Side chain changes in a minibinder against an ABM domain protein

The target is an ABM domain-containing protein from an unclassified Curtobacterium.

Target sequence: MTELIVVVATLRPKQGSAEALSALVEQYVPVGQQDEGNLRYALHEAGEGILVMLEQWRDQQALEAHGANPAFTEFSTAAKDLLDGPLEVKVLRPRPLGDTAKGAL

Starting binder sequence: MERLENLTATEFNALLMRFVFEIADEFGDGRILEFSLWPPDDDDGNAEAIMYIENEEGIYEIDVTLDLKDGLEVEIERIQ

Here is the predicted structure of the unmutated complex.
Amino acid sequence: MTELIVVVATLRPKQGSAEALSALVEQYVPVGQQDEGNLRYALHEAGEGILVMLEQWRDQQALEAHGANPAFTEFSTAAKDLLDGPLEVKVLRPRPLGDTAKGAL
Amino acid sequence: MERLENLTATEFNALLMRFVFEIADEFGDGRILEFSLWPPDDDDGNAEAIMYIENEEGIYEIDVTLDLKDGLEVEIERIQ
Repeated sequence: MTELIVVVATLRPKQGSAEALSALVEQYVPVGQQDEGNLRYALHEAGEGILVMLEQWRDQQALEAHGANPAFTEFSTAAKDLLDGPLEVKVLRPRPLGDTAKGAL
Repeated sequence: MERLENLTATEFNALLMRFVFEIADEFGDGRILEFSLWPPDDDDGNAEAIMYIENEEGIYEIDVTLDLKDGLEVEIERIQ
């Protein structure tokens, strides 16, 4: 079984920065989607200007390489003054159950 | 780390990210559970990454702080 990685990344804007943060993230999305081993990189909004990226990576090594990619470090540095707190990442391991189309991402 | 003062914020962030993942690799087949990044800004140059990683021995918190004055500081604590 492939060791697929699912990621939930949350970005919380500072007061007054939601539009600027959204614009920055929207510009980065197609860049992040080109990283080797990226299988899914889908931007979502969660209210209050909070952005959530739902991602799928081939394995943990692909996720690590993504984090070390100069494009990511440029993006996250540019986001610093727009964020309220950290860029927060949860790393999940799928537990596929039932119908493959419904039980796995 | 005498060169920290000469780095851009982006280069400083890249150094932080490299260090935290290099430390994570010392946990063998450790499974990353969470990661939080406080990126540097152009003025302060302070950055921090906190990673939770699990291996056969337990779950560890890896806290990497990188700043212009004190350089690299790493704290590793077994939390489970």

Nothing here was measured: every structure and every effect on binding comes from a predictive model.

The first variant puts A9L, N13D and R31A into the binder and is predicted to bind much more weakly than the starting design, which remains the parent sequence. Leu9 gains packing on the target's Thr77, but Asp13 loses the hydrogen bond that Asn13 makes to the backbone of target Thr73. That fits the chemistry, since aspartate lacks asparagine's amide donor. Ala31 also gives up packing against target Arg93.

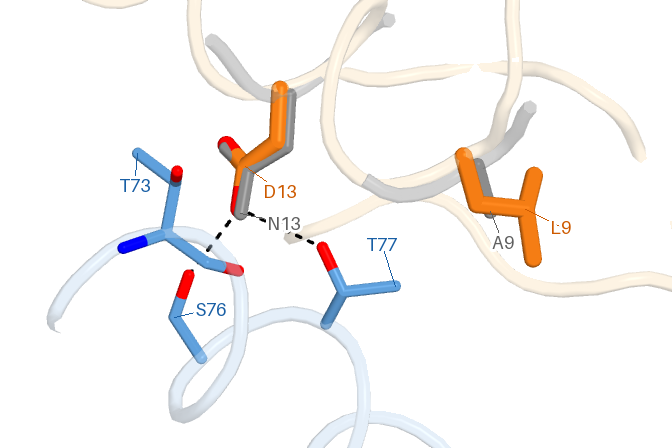
N13D and A9L beside target Thr73, Ser76 and Thr77, with old side chains gray, new ones orange and target residues blue. Throughout, dashed lines are the polar contacts of just the one model drawn; the text follows the consensus of the predictions, so the two can differ.

Together, E34S, P39A and Y52T are predicted to diminish binding. Glu34, on the binder's first strand, forms a salt bridge with target Lys90 that a short, neutral serine cannot replace. In the following loop, Ala39 still touches Lys80 but lacks proline's hydrogen bond to it and its packing on target Ser76. Position 52 makes no lasting target contact either way.

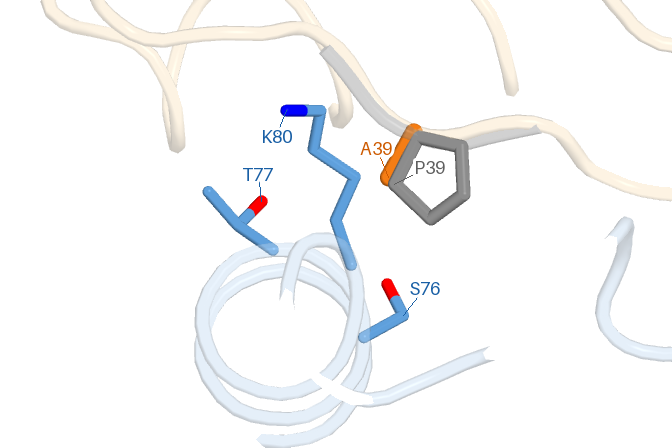
P39A with target Ser76, Thr77 and Lys80.

A variant with T10S, F35V and L37Y is predicted to bind far more weakly. Ser10, in the first helix, only grazes the target's Glu74, against which threonine packs. Val35 and Tyr37 keep their backbone hydrogen bonds to the target's strand, but Val35 stops packing on target Val89, and Tyr37 trades target Phe72 for Leu87. Strand pairing alone seems insufficient.

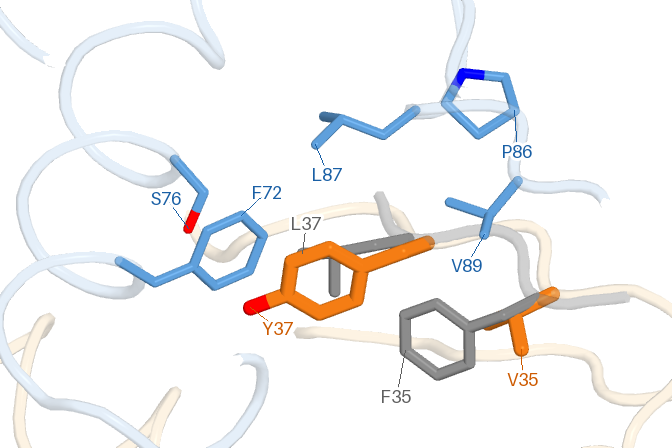
L37Y and F35V with target Phe72, Ser76, Pro86, Leu87 and Val89.

F21H, R31E and I32A are predicted to diminish binding sharply. The model cannot place this variant with confidence, so its contacts are unknown. In the parent sequence, Phe21 lies against target Glu64 and Gly67, and Ile32 against Gln60 and Glu64. Losing hydrophobic bulk at both neighboring sites is a plausible cause.

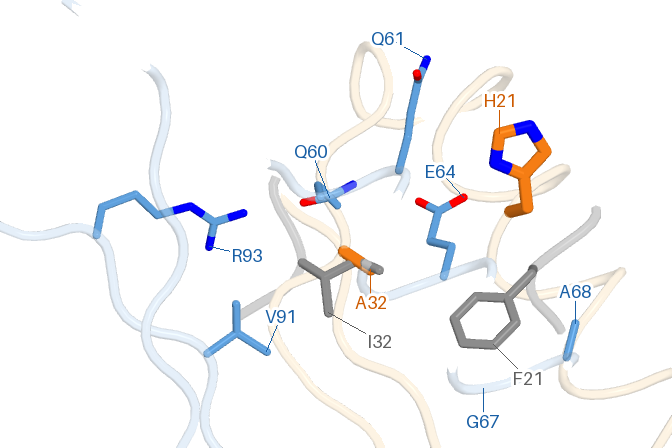
I32A and F21H laid onto the earlier design's pose, near target Gln60, Glu64, Gly67, Val91 and Arg93.

With A9S, M17Q and L33R, predicted binding is much weaker. Gln17, in the helix, gains a hydrogen bond to target Ser76 but leaves Gly67, and its polar amide may sit poorly beside the target's Phe72. Ser9 stays at the margin, and Arg33 keeps the backbone bond to target Val91. The contacts only partly explain so large a drop.

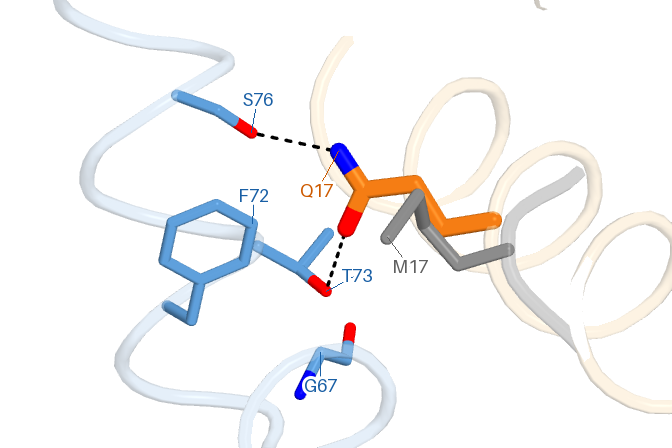
M17Q with target Gly67, Phe72, Thr73 and Ser76.

The combination of F21Y, L33N and L37Y is also predicted to bind far more weakly. Tyr21 no longer lies against target Gly67, and Tyr37 again misses Phe72, perhaps because its larger ring does not fit where leucine does. Asn33 preserves the strand pairing. Elsewhere, binder Asp41 gains a salt bridge with target Lys80, while binder Asn13 loses hydrogen bonds to Thr73 and Thr77.

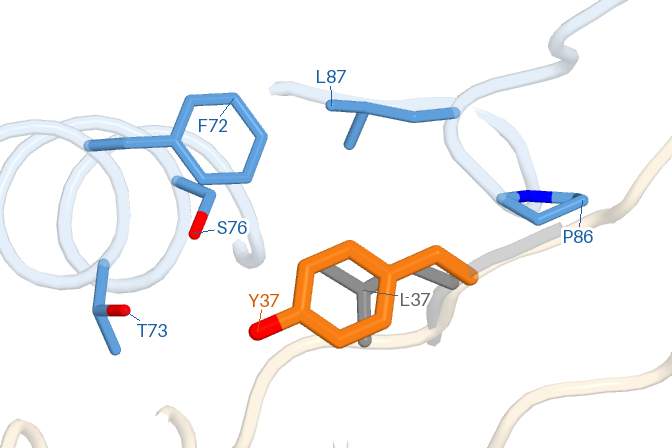
L37Y with target Phe72, Thr73, Ser76, Pro86 and Leu87.

Substituting G30A, I32V and L37N is predicted to diminish binding greatly. Ala30 and Val32 lose their backbone hydrogen bonds to target Gln60, and Val32 also lets go of Arg93 and Glu64, so this end of the strand appears to come loose. At the other end, polar Asn37 lacks leucine's hydrophobic contact with target Phe72.

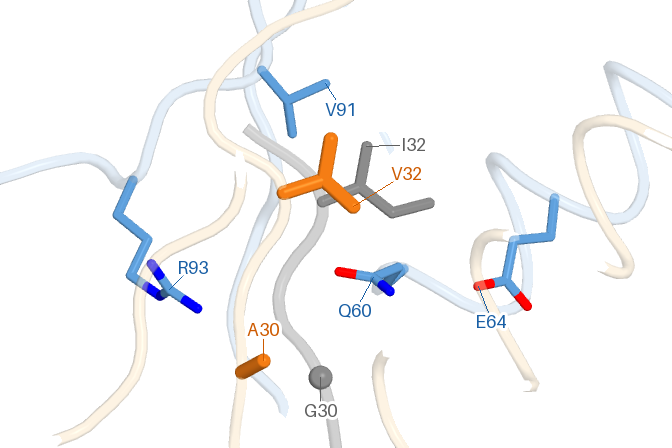
I32V and G30A with target Gln60, Glu64, Val91 and Arg93.

For G30R, E34I and L37I, the prediction is much weaker binding. Arg30 forms a salt bridge with target Glu64, but the bridge from position 34 to target Lys90 disappears, as do the binder's backbone bonds to Gln60. Ile37 still reaches Phe72, so keeping that contact does not by itself protect a variant.

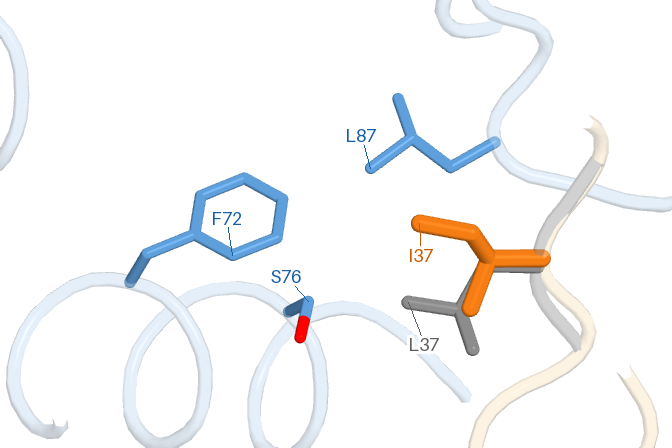
L37I with target Phe72, Ser76 and Leu87.

A9Y, L37Y and P40D together are predicted to bind far more weakly. Tyr9 only brushes target Thr77, and Asp40 loses the faint contacts of the loop's proline. Tyr37 once more fails to pack on target Phe72, and binder Asn13 loses much of its hold on Thr73 and Ser76. Tyrosine at 37 looks a poor fit, though it never appears alone.

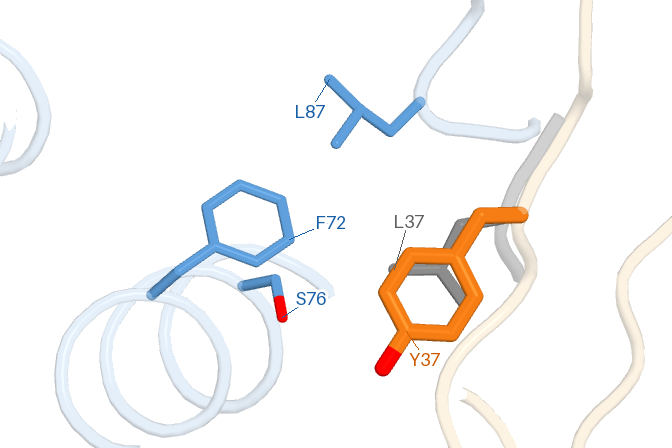
L37Y with target Phe72, Ser76 and Leu87.

Introducing A14I, L33Y and L37Q is predicted to diminish binding severely. No reliable arrangement of the complex emerges, so any explanation is tentative. In the parent sequence, Ala14 rests on target Thr73 and Leu37 on Phe72. A branched isoleucine might crowd the first site, and glutamine brings a polar group to the second.

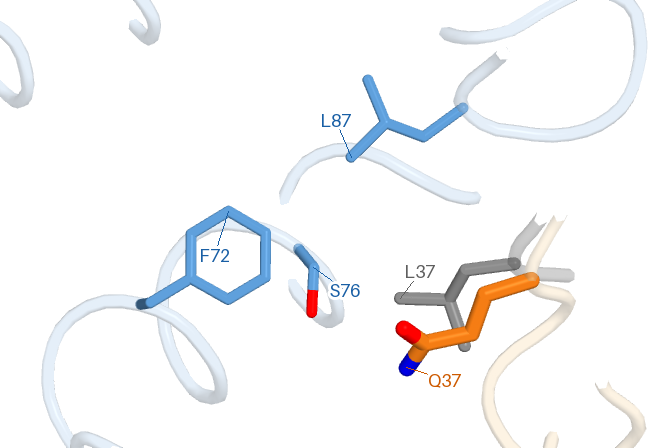
L37Q with target Phe72, Ser76 and Leu87.

The variant carrying D25E, P39L and P40M is predicted to bind more weakly. Glu25 avoids the close approach of like charges between Asp25 and target Glu64. However, Leu39 loses the backbone hydrogen bond to target Lys80 despite similar packing, Met40 adds little, and binder Asn13 slips from Thr73 and Ser76. Proline's rigidity may help position this loop.

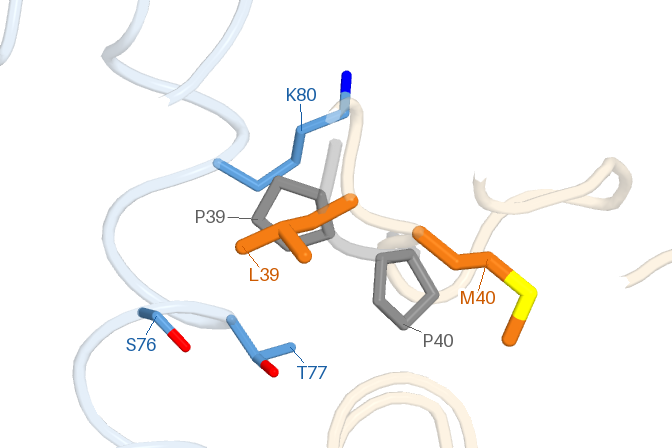
P39L and P40M with target Ser76, Thr77 and Lys80.

M17L, I32L and P40R are predicted to diminish binding as well. Leu17 keeps target Gly67 and Phe72 but not Thr73. Leu32 packs on target Val91 instead, giving up isoleucine's backbone bonds to Gln60 and Arg93, which suggests that shape matters here as well as hydrophobicity. Arg40 hardly reaches the target, and binder Asn13 again loses hydrogen bonds.

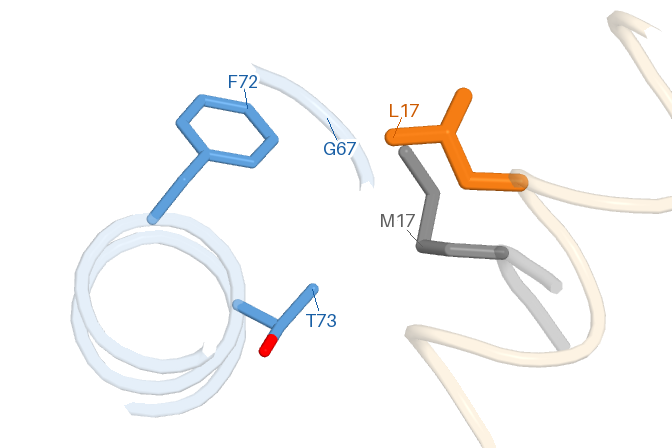
M17L with target Gly67, Phe72 and Thr73.

Much weaker binding is predicted for M17A, G30T and L37I. Thr30 retains the backbone bond to target Gln60, but Ala17 is too short to fill methionine's place, and this time Ile37 misses target Phe72. Neither position now covers that ring, which probably leaves the hydrophobic center of the interface underpacked.

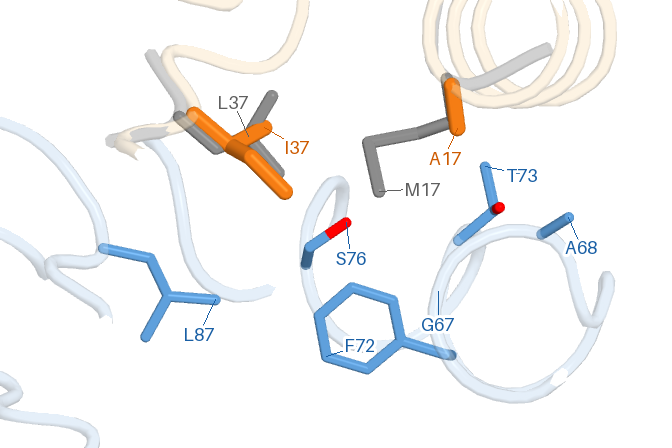
L37I and M17A with target Gly67, Ala68, Phe72, Thr73, Ser76 and Leu87.

A variant with T10P, F35L and E73R is predicted to boost binding, and it becomes the parent sequence. Pro10 packs on target Thr77 as well as Glu74, and proline is often well tolerated near the start of a helix. Leu35 keeps the backbone bond to target Val89 without packing on it, and binder Arg73 makes no lasting target contact. Binder Met17 leaves Phe72 and Ile32 leaves Glu64, so those contacts appear dispensable. Pro10 is the visible gain, but the contacts do not fully explain the result.

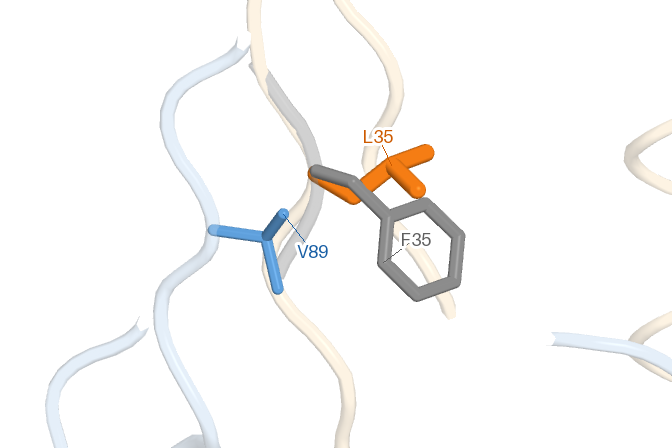
F35L with target Val89.

Added to this new parent sequence, A14Q, D25R and S36K are predicted to boost binding further, and all are carried forward. Gln14 keeps the contact with target Thr73, adds packing on Pro70 and hydrogen-bonds to the backbone of Ala68. Arg25 turns a likely repulsion from target Glu64 into a salt bridge. Lys36 rests on target Pro86 as serine does, and binder Glu34 gains packing on Lys90. Both helix substitutions make chemical sense, though their shares cannot be separated.

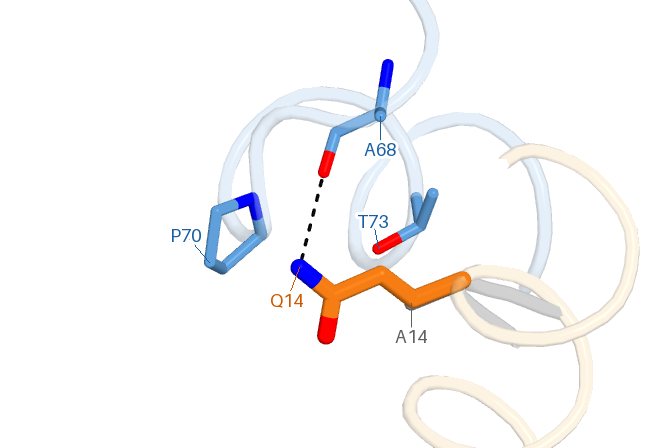
A14Q with target Ala68, Pro70 and Thr73.

G30A, R31E and I76V leave predicted binding about the same, so the parent sequence stays. Ala30 keeps the backbone bond to target Gln60. Glu31 forms a salt bridge with target Arg93 but sits near the target's Glu3, perhaps exchanging one repulsion for another. Binder position 76 stays clear of the target. This hints that G30A and R31E are not the main problem in the earlier variants containing them.

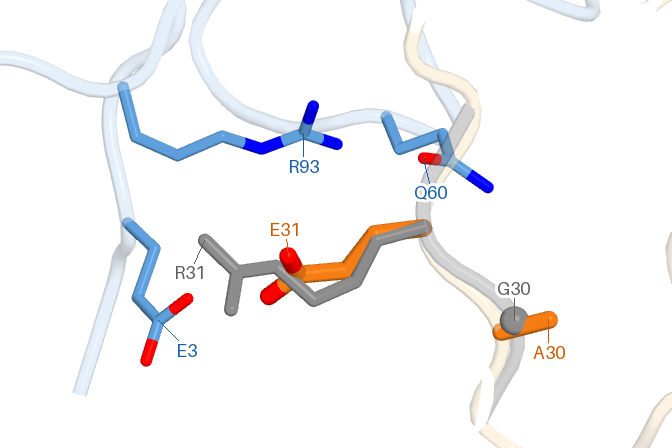
R31E and G30A with target Glu3, Gln60 and Arg93.

The best design overall carries T10P, A14Q, D25R, F35L, S36K and E73R. It has a confidently modelled interface and is predicted to bind more tightly than the starting design.

Final binder sequence: MERLENLTAPEFNQLLMRFVFEIAREFGDGRILELKLWPPDDDDGNAEAIMYIENEEGIYEIDVTLDLKDGLRVEIERIQ

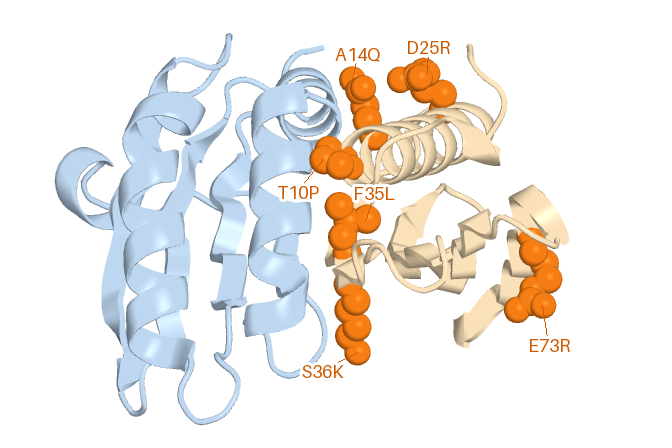
The final complex, with the target pale blue, the binder pale orange and side chains that differ from the start as orange spheres.

Against this target, the predictions favor a binder strand that pairs through positions 33, 35 and 37 with the target's Val91, Val89 and Leu87. Along it they favor isoleucine at 32, with backbone bonds to target Gln60 and Arg93, an acid at 34 for Lys90, and leucine at 37 against Phe72, followed by proline at 39 beside Ser76 and Lys80.

On the binder's helix, they favor hydrophobic Met17 and Phe21 over target Gly67, and Asn13 hydrogen-bonded to Thr73, Ser76 and Thr77. The predicted gains come with proline at 10, glutamine at 14 reaching the target's Ala68 backbone, and a positive charge at 25 facing Glu64.

They disfavor replacing Leu37, even with isoleucine, as well as shrinking or reshaping Ile32, putting small or polar residues at 17, and giving up the Lys90 salt bridge. Because every variant changes several positions at once, these preferences are inferences from combinations.